# Mutating a minibinder against the ribonuclease P protein component

The target was the ribonuclease P protein component from unclassified Acidobacteriota.

Target sequence: MPLRGKTTLSVTGKTLGFPKAVRLLRTAEFKKVYAEGRRYSLDSLIAFARNNRLIHSRIGFTLPRALGKAVERNRMRRRLREAIRQHLKDLGPGWDVVFHPRRATLTADFGRLEEIVQKFFLSLARQLPPSGTNEPTKSQR

Starting minibinder: QKEYSLKELENIAEKEFGDSSLLYPFYLYYFPNATKESKDKASEKEAKKILEDYKDFLKELKENE

Here is the predicted structure of the unmutated complex.
Amino acid sequence: MPLRGKTTLSVTGKTLGFPKAVRLLRTAEFKKVYAEGRRYSLDSLIAFARNNRLIHSRIGFTLPRALGKAVERNRMRRRLREAIRQHLKDLGPGWDVVFHPRRATLTADFGRLEEIVQKFFLSLARQLPPSGTNEPTKSQR
Amino acid sequence: QKEYSLKELENIAEKEFGDSSLLYPFYLYYFPNATKESKDKASEKEAKKILEDYKDFLKELKENE
């Protein structure tokens, strides 16, 4: 497990409301997102997202020392996780997402951050076709 | 060498860490509008920080496995 106080990415150990199943943790998973995913510019931050073909979605972060002091990075991590946790239902299953905050993200209002995350998740969810089991679709692409 | 392109940083990362595939996001912290074809060059100080942050990231990921 990635652990507390050492990480530029991630996971400080136990994070309430952010279970292991929704965290992107492995090198191979990150590689696929950056190699196969799309880059999205989201006001003060960037995200990369890829359809993972799983029954749930997974979220990762990059939070290098270049962003700021450890206190500022930890605050950013908490605020992003909270915004994500509140709107993860809007994303639905099937996405691997890596959030790439920038220095401007450090000072963003939480309400604004929450709005950015929600709109982004809804936009990703709309990209997936409606659920159909084995029925041929009549839809046009 | 006093300035480093993204490609040069990727070459260094490949040689020193055996993996350059995730370097681009760390370069973006200094050149936020850059594409993978960017011609922006990092200073020697920026290059050291990019490579150090990238090294720490790779180490953290391997500890998760």
């Amino acid at each position: 497990m990635p652990l507390r106080g050492k990480t530029t990415l991630s996971v400080t150990g136990k994070t309430l409301g952010f279970p292991k199943a929704v965290r992107l943790l492995r090198t191979a998973e990150f590689k696929k997102v950056y190699a196969e995913g799309r880059r999205y510019s989201l006001d003060s931050l960037i995200a990369f997202a890829r359809n993972n073909r799983l029954i749930h979605s997974r979220i990762g972060f990059t939070l290098p020392r270049a962003l700021g002091k450890a206190v500022e990075r930890n605050r950013m991590r908490r605020r992003l996780r909270e915004a994500i946790r509140q709107h993860l239902k809007d994303l639905g299953p099937g996405w691997d997402v890596v959030f790439h905050p920038r220095r401007a993200t450090l000072t963003a209002d939480f309400g604004r951050l929450e709005e950015i995350v929600q709109k982004f998740f809804l936009s990703l969810a709309r990209q997936l076709p409606p659920s159909g089991t084995n029925e041929p679709t009549k839809s046009q692409r | 060498q006093k300035e480093y392109s993204l490609k040069e940083l990727e070459n260094i990362a490949e040689k020193e860490f055996g993996d350059s595939s995730l370097l681009y996001p760390f370069y973006l912290y200094y050149f936020p509008n850059a594409t993978k074809e960017s011609k922006d060059k990092a200073s020697e100080k920026e290059a050291k920080k990019i490579l150090e942050d990238y090294k720490d990231f790779l180490k953290e990921l391997k500890e998760n496995e």

All structures and binding outcomes here were predicted by a model, and none was measured in an experiment.

## Proline 32 to isoleucine

The first candidate changed proline 32 to isoleucine in a binder loop, where the proline's backbone hydrogen-bonded to the target's Arg39. The model judged it far less likely to bind than the starting design, which remained the working design. No reliable placement on the target emerged. Proline's rigid ring may have held the loop in shape for that bond.

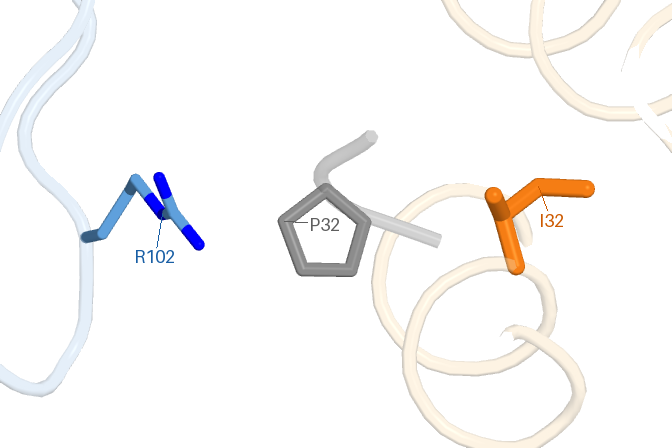
Proline 32 (gray) to isoleucine (orange), overlaid on the earlier pose, with the target's Arg102 in blue. Throughout, dashed lines are the polar contacts of just the one model drawn; the text counts only contacts that most of the models share.

## Serine 21 to arginine, leucine 28 to phenylalanine and two other mutations

This candidate combined serine 21 to arginine, leucine 28 to phenylalanine, glutamate 60 to proline and asparagine 64 to lysine. Ser21 had grazed target Lys31, Leu28 and Asn64 had rested on target Phe48 and Leu25 respectively, and Glu60 had made no lasting contact. Predicted binding became less likely, and the set was dropped. The new contacts were uncertain. A proline inside helix 3 or a positive charge near target Lys31 could have hurt, but neither was tested alone.

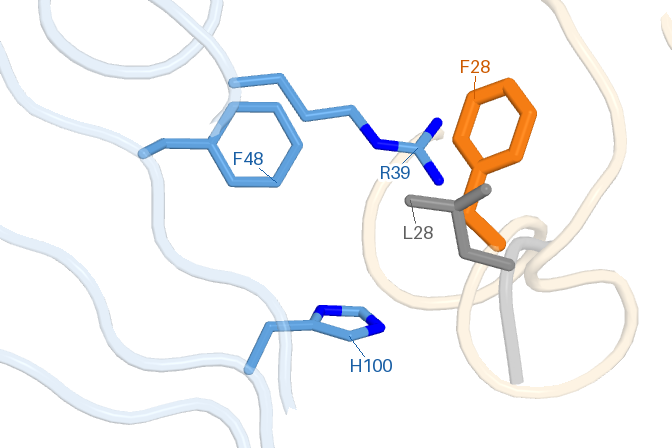
Leucine 28 to phenylalanine, overlaid on the earlier pose, with target Arg39, Phe48 and His100.

## Glutamate 52 to serine

Mutating glutamate 52 to serine shortened a helix 3 side chain that only brushed the target's Arg65. By the model, binding was about as likely as before, so the glutamate stayed. Ser52 formed a hydrogen bond to that arginine, with no evident benefit.

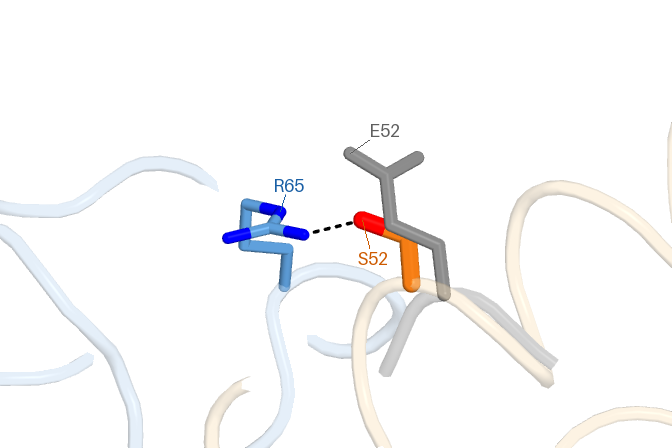
Glutamate 52 to serine beside target Arg65.

## Tyrosine 29 to phenylalanine and three helix 3 mutations

Tyrosine 29 to phenylalanine came with aspartate 53 to glutamine, phenylalanine 57 to serine and glutamate 63 to isoleucine. Tyr29, in helix 2, had hydrogen-bonded to the target's Thr62 and lain against its Pro64, Leu67 and His100. Asp53 had touched target Pro64 and Arg65, Phe57 had met target Phe30, and Glu63 had no regular partner.

The candidate was far less likely to bind, by the model, and was discarded. Its position on the target was unresolved. Losing the tyrosine hydroxyl or the Phe57 ring was a plausible cause, though the effects could not be separated.

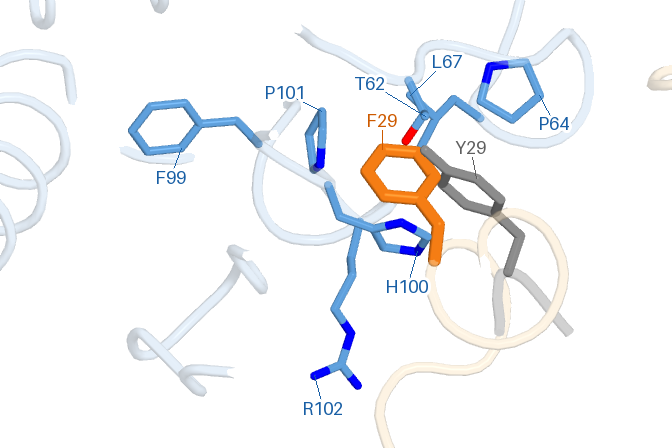
Tyrosine 29 to phenylalanine, overlaid on the earlier pose, with target residues including Thr62, Pro64, Leu67 and His100.

## Phenylalanine 26 to isoleucine

In helix 2, changing phenylalanine 26 to isoleucine replaced a ring that leaned on the target's Pro64. The model found this candidate far more likely to bind, and it became the working design. Ile26 kept the proline contact, while the binder's Tyr29 gained one with target Ala66. The smaller, still hydrophobic side chain may have let the helix settle more snugly.

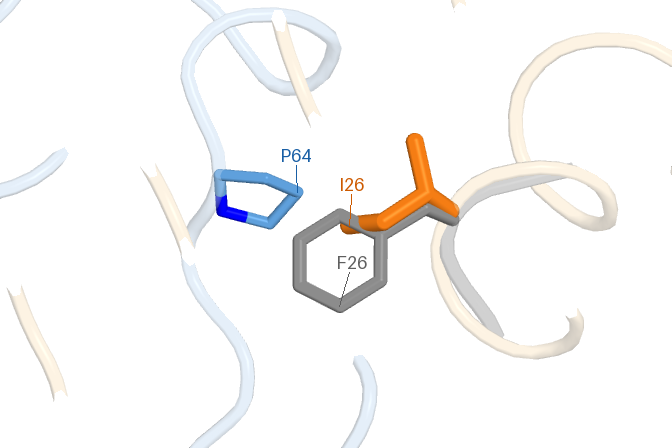
Phenylalanine 26 to isoleucine beside target Pro64.

## Serine 21 to glutamate

The binder's loop residue Ser21 now lay against target Lys31. With serine 21 mutated to glutamate, binding was predicted to be more likely, and the change was carried forward. Glu21 preserved the contact and added a salt bridge. The gain probably came from pairing a negative side chain with the positive lysine.

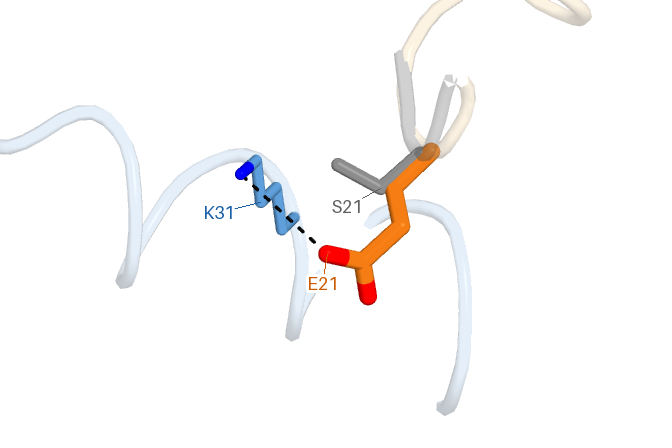
Serine 21 to glutamate beside target Lys31.

## Alanine 34 to aspartate

The mutation of alanine 34 to aspartate altered a binder loop residue whose backbone hydrogen-bonded to target Arg39. The modelled likelihood of binding fell sharply, and alanine was retained. Asp34 made the same backbone bond, so the contacts did not explain the loss.

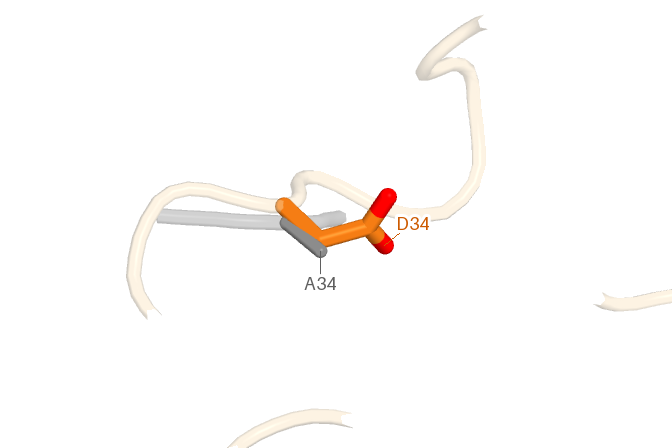
Alanine 34 to aspartate, with no target residue near enough to draw.

## Leucine 22 to glutamate

The next candidate changed leucine 22 to glutamate, at a loop position nestled among the target's Phe30, Lys31 and Tyr34. It came out much less likely to bind in the model and was rejected. No dependable complex was predicted. Despite the nearby lysine, the two aromatic rings probably favored a hydrophobic partner over a charge that would have to shed water.

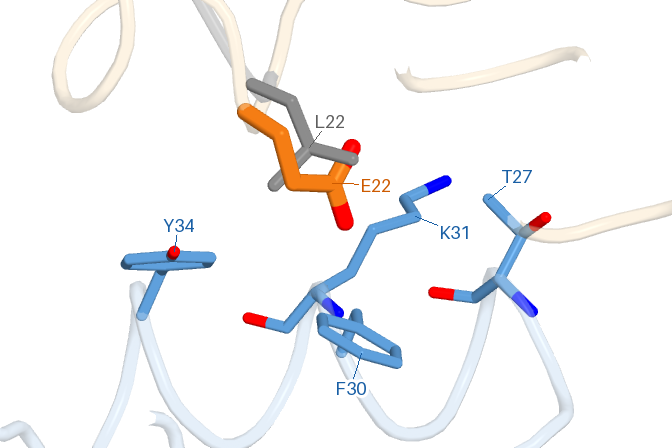
Leucine 22 to glutamate, with target Thr27, Phe30, Lys31 and Tyr34.

## Proline 25 to leucine

Pro25, in the binder's helix 2, sat against target Tyr34. Changing proline 25 to leucine made predicted binding far less likely, so the proline stayed. The model could not place this candidate with confidence. Proline's compact ring often fits well against an aromatic face, and leucine may have been too bulky or altered the local backbone.

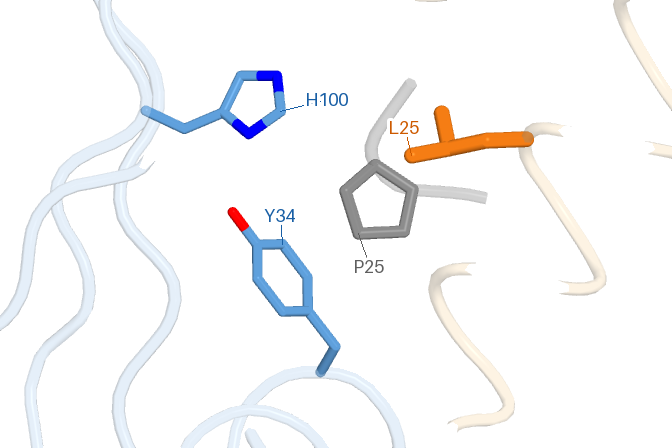
Proline 25 to leucine, overlaid on the earlier pose, with target Tyr34 and His100.

## Glutamate 65 to lysine

Mutating glutamate 65 to lysine reversed the charge of the binder's terminal side chain. Glu65 had touched the target's Arg26 and hydrogen-bonded to both the backbone and side chain of its Thr27. The model rated the candidate far less likely to bind, and it was set aside. Lys65 held no lasting contact, and the binder shifted on the target. A lysine side chain cannot accept hydrogen bonds as a carboxylate does, so an anchor was probably lost.

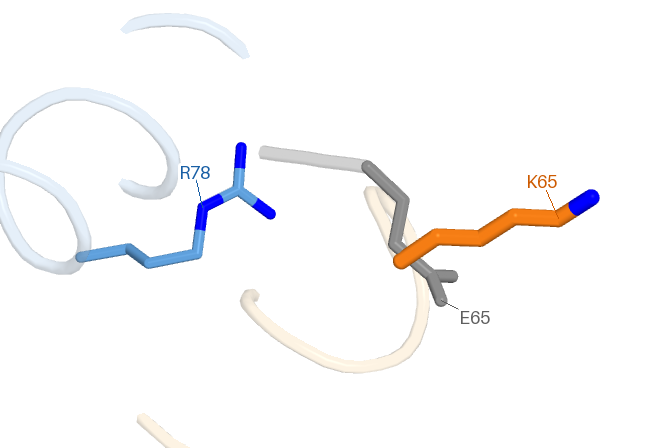
Glutamate 65 to lysine, with the earlier binder overlaid on the new pose and target Arg78 drawn.

## Leucine 22 to phenylalanine, tyrosine 29 to glutamine and two other mutations

Here leucine 22 to phenylalanine and tyrosine 29 to glutamine joined glutamate 46 to glutamine and lysine 48 to glutamate. Leu22 had contacted target Phe30, Lys31 and Tyr34. Tyr29 had bonded to the backbones of target Thr62 and Pro101 while touching target Pro64, Ala66, Leu67, His100 and Pro101. The other two had no stable contacts.

Binding became far less likely in the prediction, and none of the mutations was kept. The binding arrangement was uncertain. The two interface mutations were the likelier causes, although neither was isolated.

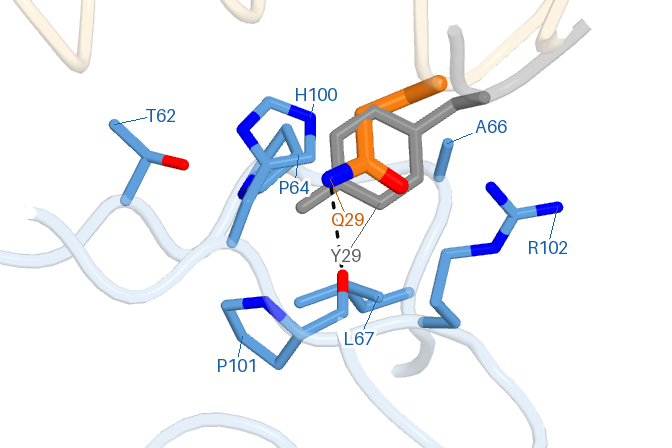
Tyrosine 29 to glutamine amid target residues including Thr62, Pro64, His100 and Pro101.

## Tyrosine 29 to glutamate

A single mutation, tyrosine 29 to glutamate, replaced the binder ring that reached between target Thr62 and Pro101. By the model this candidate was much less likely to bind, and the working design stood. Glu29 touched target Pro64 and hydrogen-bonded to target His100, but lost both backbone bonds and the remaining packing. A short, charged side chain apparently could not fill this site.

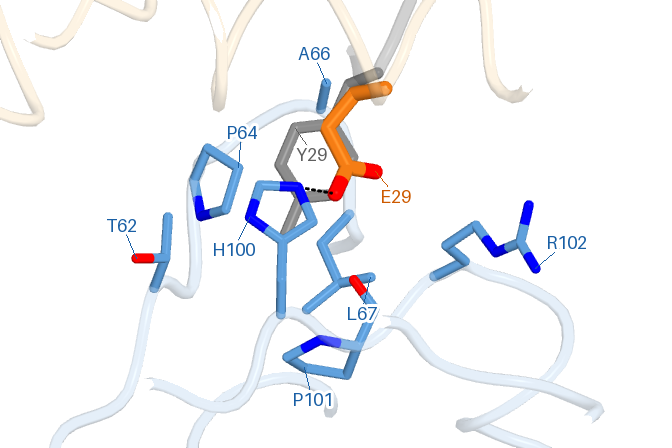
Tyrosine 29 to glutamate, with target residues including Thr62, Pro64, Leu67 and His100.

## Tyrosines 29 and 30 to methionine and two other mutations

This candidate changed tyrosines 29 and 30 to methionine, asparagine 33 to tryptophan and aspartate 53 to leucine. Tyr29 had occupied the site just described, Tyr30 and Asp53 had touched target Ala66, and Asn33 had skimmed target Arg39. The predicted chance of binding dropped steeply, and the set was abandoned. The model settled on no clear complex. Removing Tyr29 may have been enough, though the other mutations could have contributed.

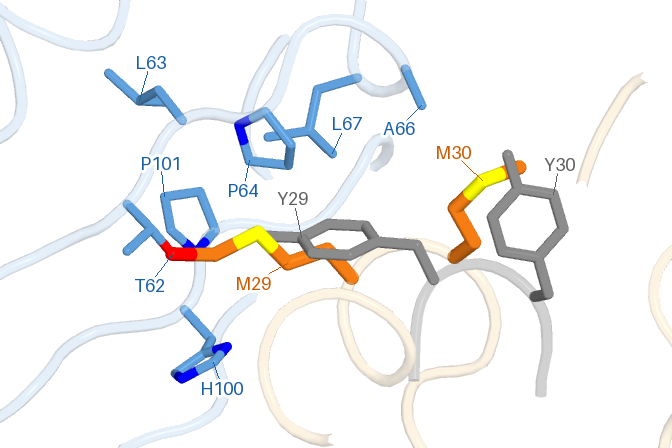
Tyrosines 29 and 30 to methionine, with target residues including Pro64, Ala66, Leu67 and His100.

## Phenylalanine 17 to tyrosine and mutations at 39, 41 and 46

Phenylalanine 17 to tyrosine in helix 1 was combined with lysine 39 to threonine and lysine 41 to leucine in a loop, and glutamate 46 to glutamine in helix 3. None of these binder residues had consistently touched the target. The model considered the candidate more likely to bind, and all four mutations entered the working design. The new residues also lacked steady contacts, leaving the gain unexplained. An effect on the binder's fold or overall charge was possible, but no single mutation could be credited.

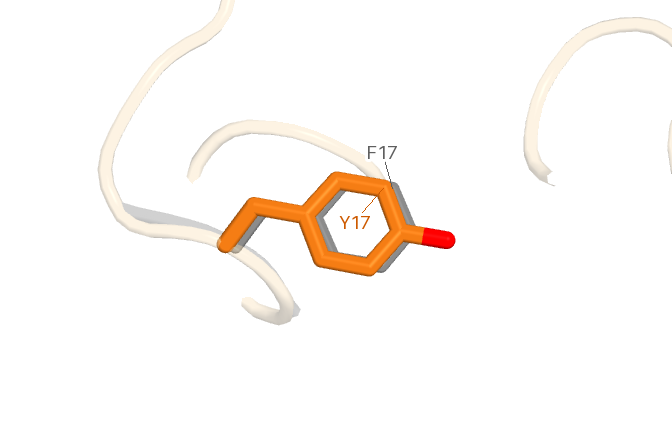
Phenylalanine 17 to tyrosine, with no target residue close enough to show.

## Lysine 45 to glutamate

Changing lysine 45 to glutamate reversed a charge in helix 3, at a position with no regular target partner. The modelled likelihood of binding was essentially unchanged, and lysine was kept. Glu45 did not engage the target either, and the result suggested that simply making the binder more negative was not enough to help.

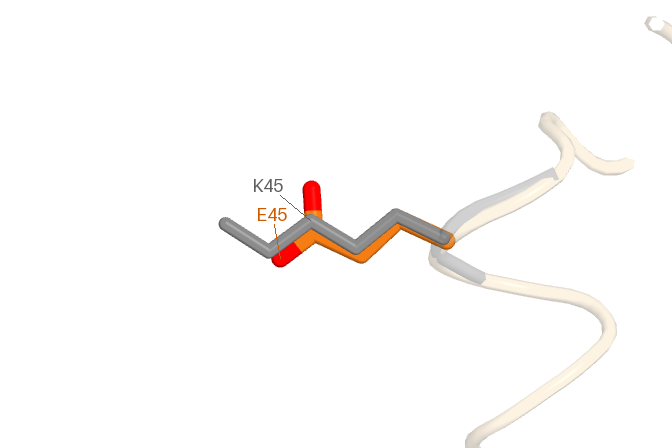
Lysine 45 to glutamate, with no target residue within drawing range.

## Isoleucine 26 to methionine, tyrosine 29 to glutamate and two other mutations

Glutamate 21 to alanine and leucine 23 to isoleucine accompanied isoleucine 26 to methionine and tyrosine 29 to glutamate. Glu21 had paired with target Lys31, Ile26 had touched target Pro64, Tyr29 had bridged target Thr62 and Pro101, and Leu23 had no steady partner. Far less likely to bind by the model, this candidate was not adopted.

Ala21 kept its contact without the salt bridge, Met26 still met the proline, and Ile23 remained unengaged. Glu29 touched target Ala66 and formed a salt bridge with target Arg102. Elsewhere the binder's Asp53 and Phe57 gained packing, but its Tyr24 and Glu65 lost hydrogen bonds to target Arg39 and Thr27 respectively. Since Glu29 alone had been very damaging, it probably explained much of the decline.

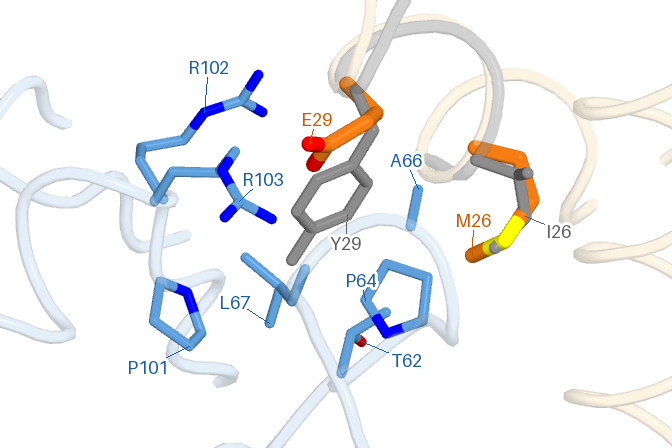
Tyrosine 29 to glutamate and isoleucine 26 to methionine, with target residues including Pro64, Ala66 and Arg102.

## Asparagine 64 to tryptophan

At the end of helix 3, asparagine 64 to tryptophan enlarged a residue that only lightly touched target Leu25. The model made binding much less likely, so asparagine remained. Trp64 lay against the target's Arg23, Leu25 and Phe61. These added contacts did not account for the result, although the bulky ring may have been awkward to accommodate.

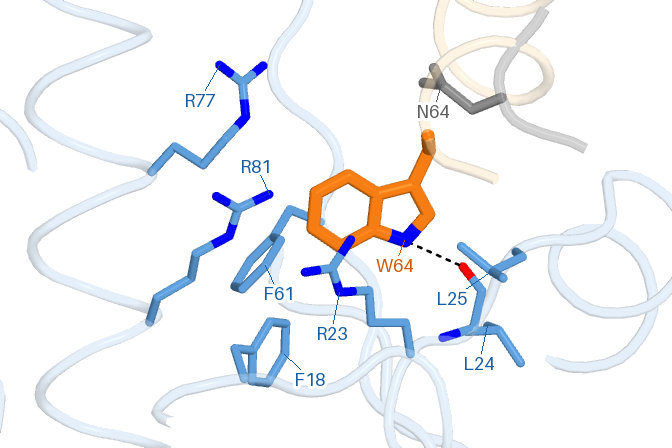
Asparagine 64 to tryptophan, with target residues including Arg23, Leu25 and Phe61.

## Tyrosine 29 to histidine

Mutating tyrosine 29 to histidine put a smaller ring where Tyr29 had bonded to the target's backbone and touched its Pro64, Ala66, Leu67, His100 and Pro101. The candidate was predicted to be far less likely to bind, and tyrosine was retained.

His29 kept both backbone bonds, and it and the binder's Pro25 each gained a hydrogen bond to target His100. However, packing against target Ala66 and Pro101 disappeared. As with glutamate, hydrogen bonds seemed unable to replace the fit of the larger ring.

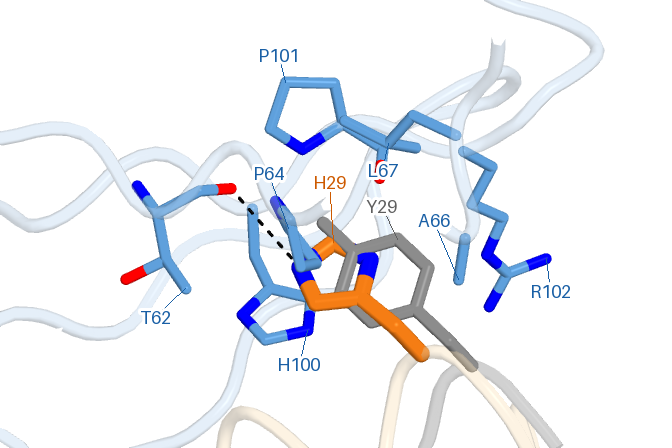
Tyrosine 29 to histidine, with target residues including Thr62, Ala66, His100 and Pro101.

## The resulting design and what the predictions favored

The best design carried phenylalanine 17 to tyrosine, serine 21 to glutamate, phenylalanine 26 to isoleucine, lysine 39 to threonine, lysine 41 to leucine and glutamate 46 to glutamine. By the model, it was far more likely to bind than the starting design, and its interface was confidently predicted.

Final sequence: QKEYSLKELENIAEKEYGDSELLYPIYLYYFPNATKESTDLASEKQAKKILEDYKDFLKELKENE

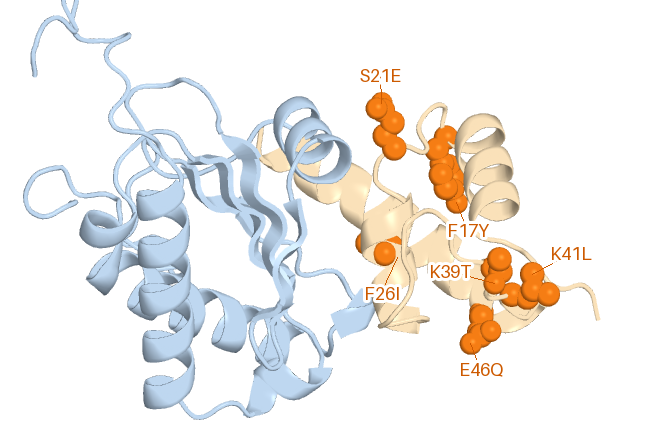
The final complex, with the target in pale blue, the binder in pale orange and side chains differing from the start as orange spheres.

The predictions favored a tyrosine at binder position 29, able both to fill the site around target Pro64 and His100 and to bond to the target's backbone. Nearby, they preferred isoleucine to phenylalanine at 26. The target's aromatic patch at Phe30 and Tyr34 suited the binder's nonpolar Leu22 and Pro25.

Around these contacts, the model favored acidic binder residues: Glu21 joined Asp19 at target Lys31, and Glu65 hydrogen-bonded to target Thr27. It also preferred Pro32 and Ala34 in the binder loop whose backbone met target Arg39.

The changes to avoid, by these predictions, were a smaller or charged residue at 29, a negative charge at 22 or 34, a positive charge at 65, replacement of either proline, and a bulky ring at 64, even one that added contacts.